# Nanobody mutations at the interface with a glycine cleavage H protein

The target was the glycine cleavage system H protein from Synechococcus sp.

Target sequence: MALTFPAELRYADSHEYAGPSDEGIKVGISAFAVDQLGDIVFVELPEVGASIEKGSSFGTVESVKAVEEMYAPVSGTVVAANQAVIDTPELLQNDPYQEGWLLKITPADPSQMEQLMDATSYSAKVEGGS

Starting nanobody (numbered sequentially, like the target): QVQLVESGGGLVQAGGSLRLSCTASGYISNFLEMAWYRQAPGKERELVAAIYRSGRTHYADSVKGRFTISRDNTKNTVSLQMDSLKPEDTAVYYCNALYFDDGEGPIDFFWGQGTQVTVSS

Predicted starting complex, target first:
Amino acid sequence: MALTFPAELRYADSHEYAGPSDEGIKVGISAFAVDQLGDIVFVELPEVGASIEKGSSFGTVESVKAVEEMYAPVSGTVVAANQAVIDTPELLQNDPYQEGWLLKITPADPSQMEQLMDATSYSAKVEGGS
Amino acid sequence: QVQLVESGGGLVQAGGSLRLSCTASGYISNFLEMAWYRQAPGKERELVAAIYRSGRTHYADSVKGRFTISRDNTKNTVSLQMDSLKPEDTAVYYCNALYFDDGEGPIDFFWGQGTQVTVSS
């Protein structure tokens, strides 16, 4: 199945994304990251109210193959964490963008969004380059 | 071009109140988020309060229970009611708005020029 990368999102080198939502900036991991992980069995997320810092770990994702850190694509304050994904990690596996979002944050510095890759650049990186 | 215009800053004694207002001029409306940030001398700018398109709000711990953010989408205005002011609230307060239009490019953001709030003891 071909991987998709929504045009409204911005992407980090470490495969997290940030984009618009009705309640802050939506954060999650890309379909490429999900594809690399395989069967996802556990997701650990920070509490609402926590601060996350661009480039630092905000949580972990565990698959049958590996445990990986997830890194904040932008700094901010967590205003929502997706309990449905914590309860049912398959939501992340099946649709990392709509049902499988992980956090919603209020950005500490909105200009950090400009430092992330657009979908075209990200797609070229993960599918074309290596 | 969108401009954010703040008003309502000034000097107030501790325990007093101020109401900040910020209006977006131009043709853009329906912002995803409108927010107030503040920066005290020698400190980094910090989030004070945000109000989302949904109407939900978020507050920094230091202002919970004292400050109230509200939004009037028909006037593209966000307001910050600041009660029980403390000397620690002294800062320049900045209005910020985030915009996204379906089918367009990335999120845009806009800053106001700031309004000074000074709380004397």

All structures and effects reported here came from a structural model and, however plausible, have not been confirmed by experiment.

## CDR1 and CDR2 beside the target's P20 and D22

The first step combined L32N and R53M. In the starting design, L32 in CDR1 lay against the target's P20, and R53 in CDR2 grazed its D22. The pair was predicted to impair binding, so the starting design remained the reference, the design on which each step was built and judged. Neither new residue held a steady contact, and CDR3 lost contacts with the target's E8, R10 and S111. Losing either a nonpolar surface or a positive charge near an aspartate could have been responsible.

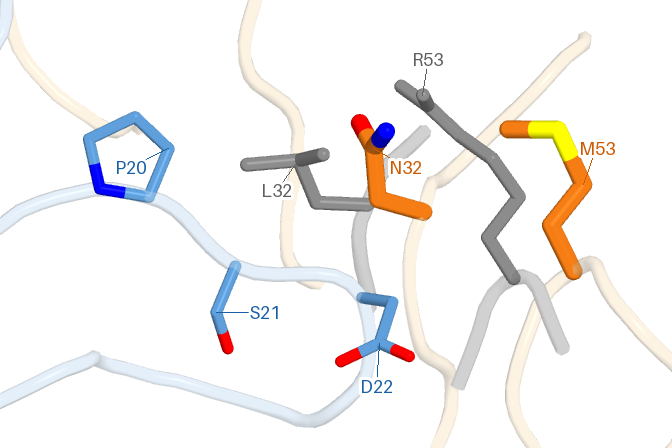
L32N and R53M near target P20, S21 and D22, with old side chains in gray, new ones in orange and target residues in blue. Only one of the repeated predictions is pictured each time, with dashes for its possible hydrogen bonds; the discussion ignores those that don't recur across predictions.

## The base of CDR3

N96W replaced an asparagine that only brushed the target's P110. The mutant was superior by the score and became the reference. W96 rested against the target's P107 and P110, and the binder's H58 gained contact with target T106. The broad indole ring probably covered the prolines as a small amide could not.

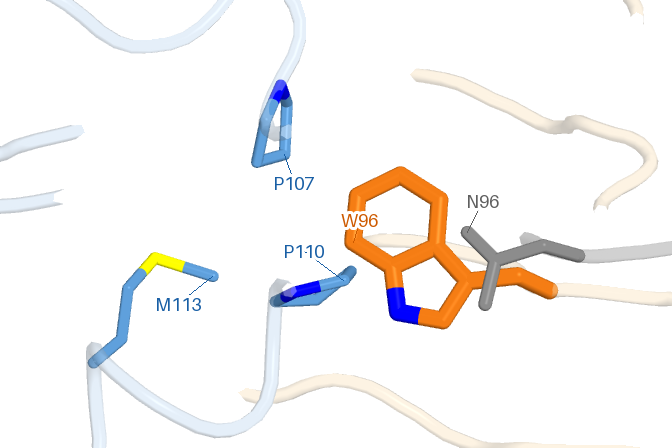
N96W with target P107, P110 and M113.

## CDR1 over the target's P20

L32V shortened the leucine lying on the target's P20. It was computed to be unfavorable and was discarded. Valine still reached P20, but the hydrogen bond from binder S54 to target E23 disappeared, as did the contacts of binder P106 and I107 with target R10. The shorter side chain may have shifted how the neighboring loops sat.

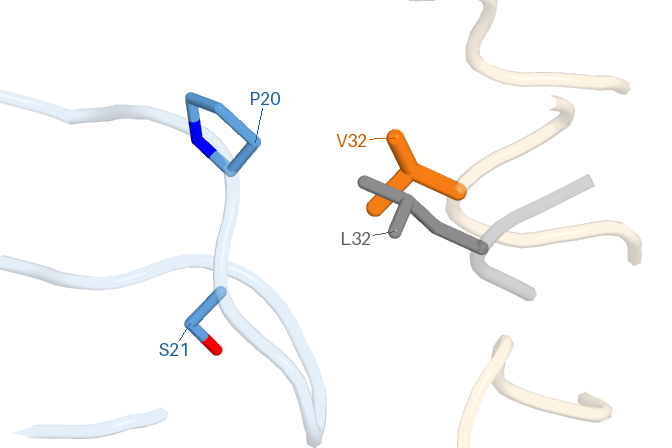
L32V beside target P20 and S21.

L32H placed an imidazole at the same contact with target P20. This was predicted to impair binding severely, and leucine stayed. Although H32 touched P20, the binder's W96, L98 and P106 parted from the target's P107, I25 and R10, respectively. A polar ring was probably a poor substitute for hydrocarbon here.

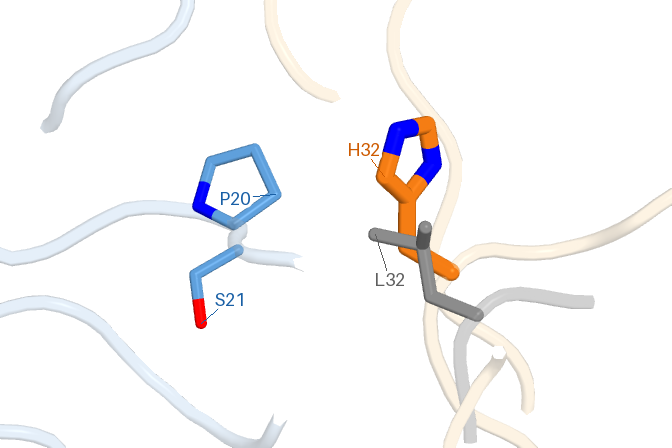
L32H beside target P20 and S21.

## Aromatic side chains of CDR3 and CDR2

W96Y and F109Y were introduced together. W96 had covered the target's P107 and P110, and F109 its helical residues P110, S111, M113 and E114. By the score, the double mutant was far inferior and was dropped. Y96 kept only P110, while Y109 formed a hydrogen bond to E114 but left P110 and M113. The new bond apparently did not make up for the lost nonpolar contact, though neither mutation could be blamed alone.

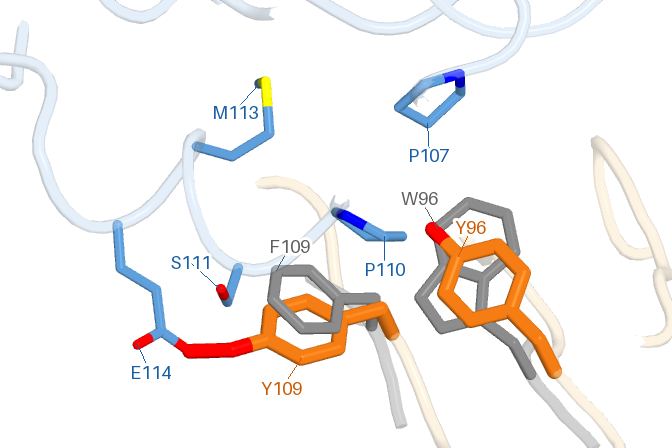
W96Y and F109Y with target P107, P110, S111, M113 and E114.

The next step paired Y52K with H58F in CDR2. Y52 had lain against the target's E23 and G24 and hydrogen-bonded to its T106, while H58 touched V79 and T106. The combination was computed to be highly unfavorable and was rejected. The model could not place this nanobody reliably, so no new contacts could be assigned. Loss of the tyrosine's ring and hydroxyl was one possible cause.

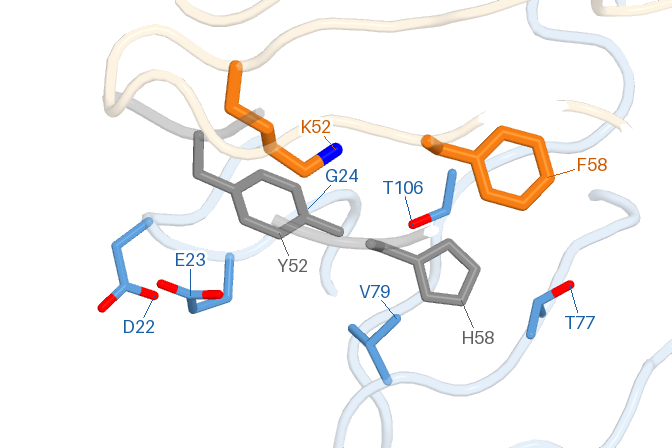
Y52K and H58F near target E23, G24, V79 and T106.

## CDR3 along the target's E8 to P20, and its partners

I107S changed a binder residue whose side chain sat on the target's G19 and P20 and whose backbone hydrogen-bonded to target R10. The mutation was predicted to impair binding and was not kept. Serine retained only P20, the binder's L98 traded target I25 for P20, and L32 lost P20. A small polar side chain probably left this patch underfilled.

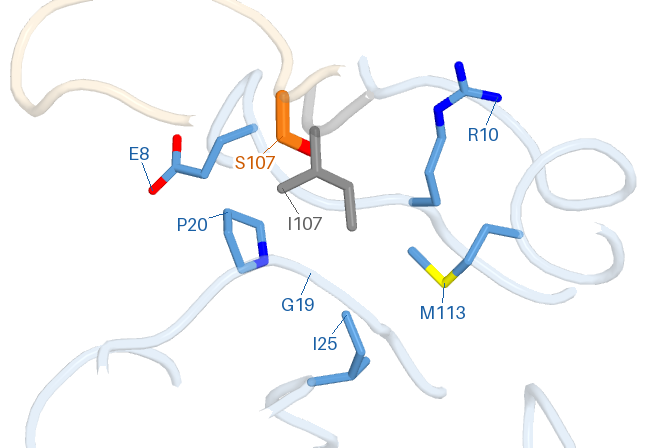
I107S among target E8, R10, G19, P20 and I25.

Y52L and I107P together altered the binder's contacts with target E23, G24 and T106 in CDR2 and with R10, G19 and P20 in CDR3. The result was much inferior by the score, leaving the reference unchanged. L52 touched only E23, and the new proline touched E8 and P20 without the bond to R10. Leucine lacks a hydroxyl and proline restricts the backbone, so either could have contributed.

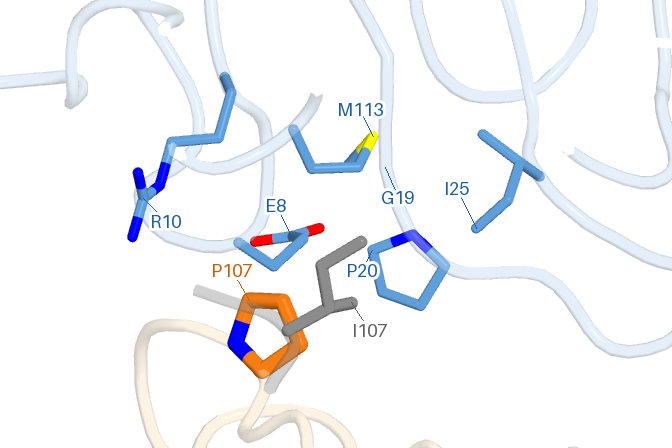
I107P among target E8, R10, G19 and P20.

D108N neutralized a CDR3 aspartate that had no lasting contact with the target. The change was computed to be favorable and joined N96W in the reference. N108 made only glancing contact with target R10, too little to explain the gain. Removing a negative charge near an acidic target, while keeping the side chain's shape and polarity, may have helped.

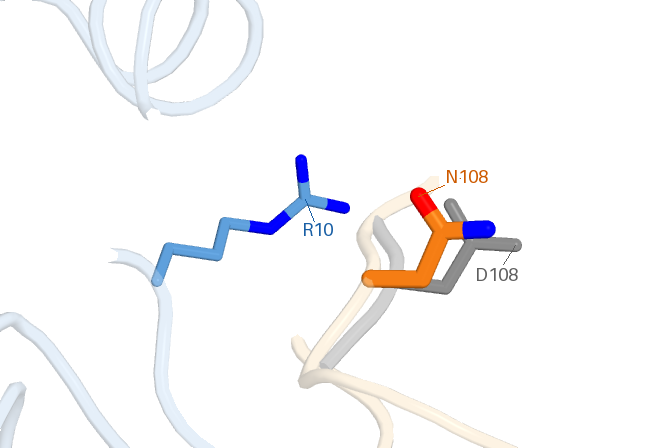
D108N near target R10.

L98I moved the branch point of a CDR3 side chain resting on the target's I25. The model predicted it to impair binding greatly, and leucine was retained. I98 still met I25, but the binder's I107 lost its backbone hydrogen bonds to target E8 and R10, and binder P106 left R10. Branching next to the backbone may have distorted the loop.

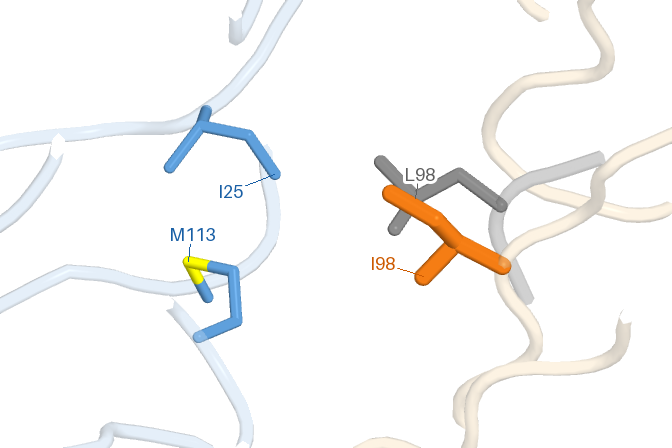
L98I with target I25 and M113.

P106D replaced the binder proline lying against the target's R10. It was computed to be strongly unfavorable and was set aside. Despite the nearby arginine, D106 found no stable partner, and the backbone bonds from binder I107 to target E8 and R10 vanished. Proline had probably held the loop in shape for those bonds.

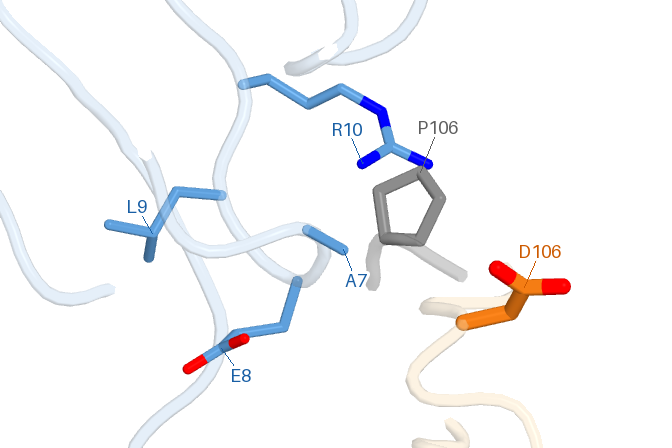
P106D near target A7, E8, L9 and R10.

N108W put a bulky ring where the binder's asparagine had skimmed target R10. This mutant was far inferior by the score and was not adopted. W108 made no persistent contact, and the binder's H58, W96 and P106 lost the target's T77, P107 and R10, respectively. The effect was probably indirect, through loop conformation.

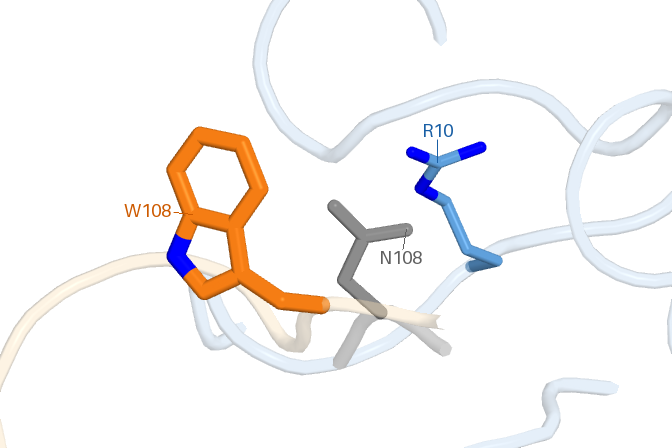
N108W near target R10.

I107R introduced a long, charged side chain at the binder position that covered target G19 and P20 and made backbone bonds to E8 and R10. Arginine was predicted to impair binding sharply, so isoleucine remained. R107 held none of these contacts, and binder L32 also left P20. The charge probably suited neither the nonpolar patch nor the adjacent target R10.

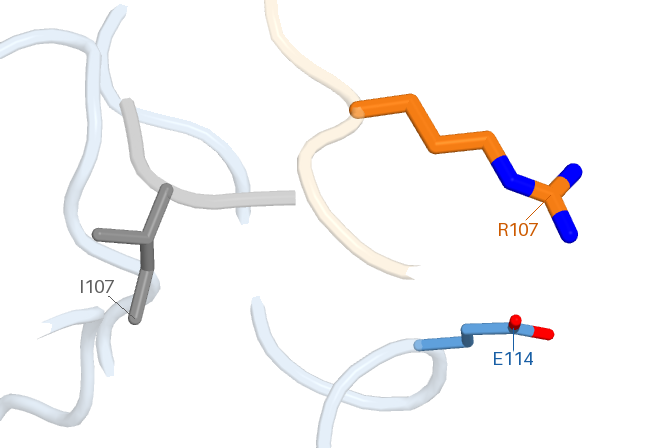
I107R with target E114, the old binder being superimposed on the new pose.

## CDR2 at the target's E23, G24 and T106

Y52V, made alone, removed the binder ring that lay on target E23 and G24 and the hydroxyl that bonded to T106. It was computed to be very unfavorable and was discarded. Valine touched only E23, binder H58 lost T106, and CDR3 lost contacts with target R10. Tyrosine's reach and hydrogen bond therefore seemed to steady the wider interface.

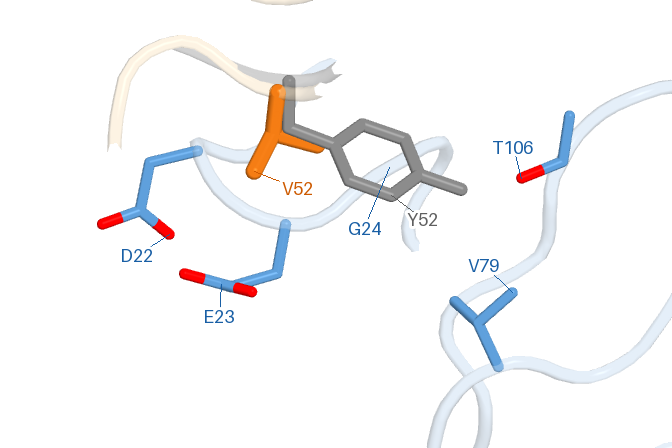
Y52V with target E23, G24, V79 and T106.

## CDR3 near the target's R10

N108A trimmed away the binder amide that grazed target R10. The score ranked it far inferior, and asparagine stayed. Alanine had no steady partner, and the binder's H58, W96 and L98 lost the target's T77, P107 and I25, respectively. Neutrality alone was evidently insufficient, and the amide may have supported the loop's shape.

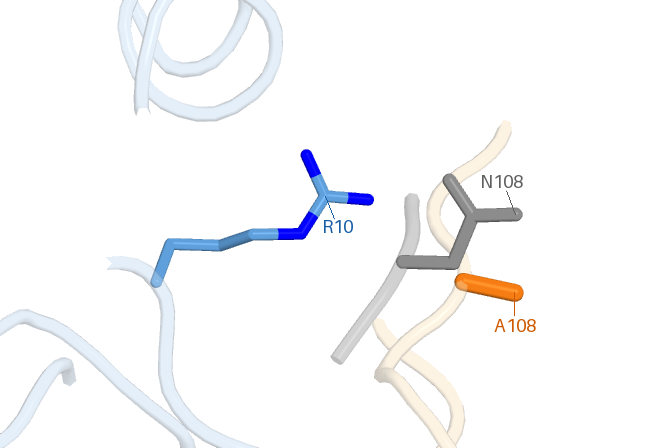
N108A near target R10.

I107L exchanged isomers at the binder's contact with target E8, R10, G19 and P20. Leucine was predicted to impair binding and was not carried forward. It preserved the contacts with G19 and P20 and the bond to R10, but not the backbone bond to E8. Isoleucine's particular shape probably aligned the main chain better.

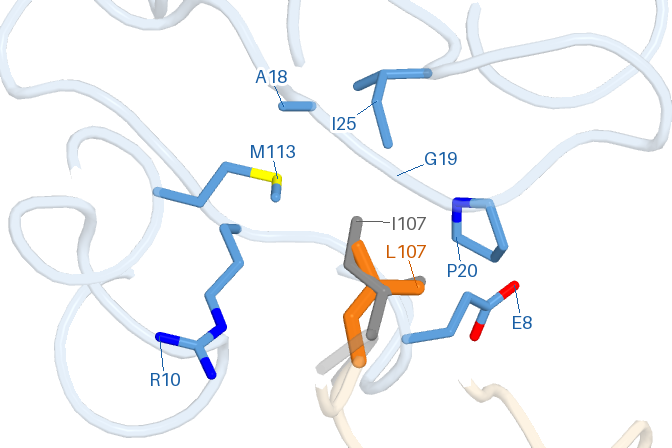
I107L among target E8, R10, G19 and P20.

## Aromatic contacts across the three loops

Y52R was combined with F109L. The binder's Y52 had engaged target E23, G24 and T106, and its F109 had covered P110, M113 and E114. The pair was computed to be highly unfavorable and was rejected. No dependable binding geometry emerged, so the two effects could not be separated. As with lysine, there was no sign that a positive charge near E23 could replace the tyrosine.

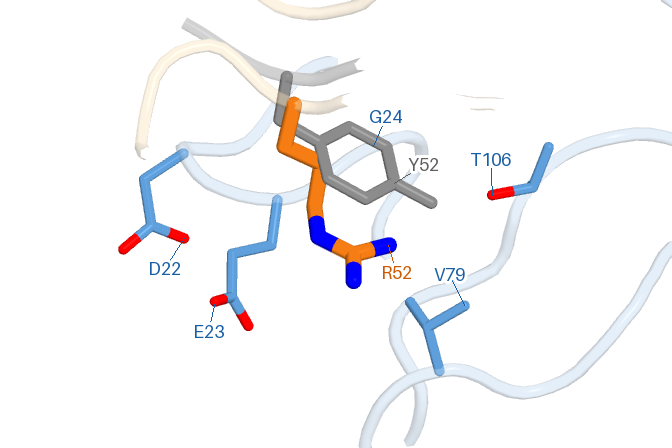
Y52R near target D22, E23, G24, V79 and T106.

L32F in CDR1 was paired with F100Y in CDR3. L32 had touched the target's P20, and F100 its E8 and P20. Together they were predicted to improve binding, and both entered the reference. F32 spanned P20 and S21, while Y100 kept the phenylalanine's contacts. The binder gained a hydrogen bond from E33 to target T106 and a backbone bond from R53 to target D22, although H58 lost T106. A larger nonpolar surface at position 32 would fit the earlier results there, but neither mutation was tested alone.

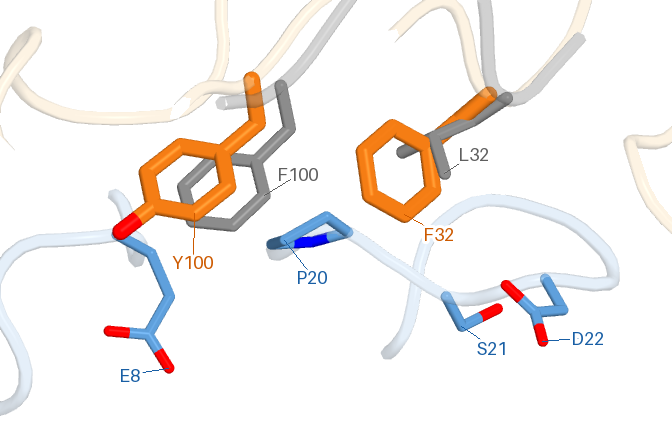
L32F and F100Y with target E8, P20, S21 and D22.

## The resulting complex

The best design carried L32F, N96W, F100Y and D108N. It was far superior to the starting nanobody by the score, and its interface was predicted with confidence.

Final sequence: QVQLVESGGGLVQAGGSLRLSCTASGYISNFFEMAWYRQAPGKERELVAAIYRSGRTHYADSVKGRFTISRDNTKNTVSLQMDSLKPEDTAVYYCWALYYDDGEGPINFFWGQGTQVTVSS

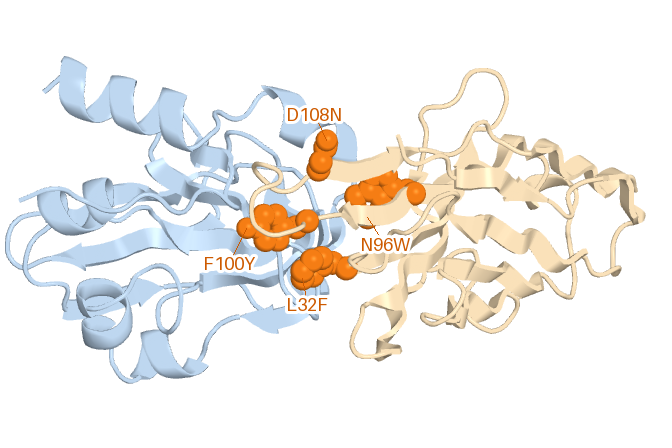
The whole final complex, with the target in pale blue, the binder in pale orange and side chains that differ from the start as orange spheres.

## What the predictions favored

The predictions favored large, mostly nonpolar side chains over the target's prolines. The binder's F32, Y100 and I107 surrounded target P20. W96 covered target P107 and P110, and F109 lay along the helix from P110 to E114, with leucine preferred to isoleucine at binder position 98 nearby.

In CDR2, the model favored tyrosine at position 52, which lay on target E23 and G24 and bonded to T106. Beside it, binder R53 and R56 formed salt bridges with target D22 and E23, though neither was varied alone. In CDR3, proline at 106, isoleucine at 107 and asparagine at 108 were preferred, apparently preserving the backbone bonds to target E8 and R10.

The predictions argued against small or polar residues at binder positions 32 and 107, aliphatic or basic replacements for Y52, aspartate at 106, and aspartate, alanine or tryptophan at 108. Even swaps between leucine and isoleucine in CDR3 were computed to be unfavorable, suggesting that this target rewarded exact shape as well as hydrophobicity.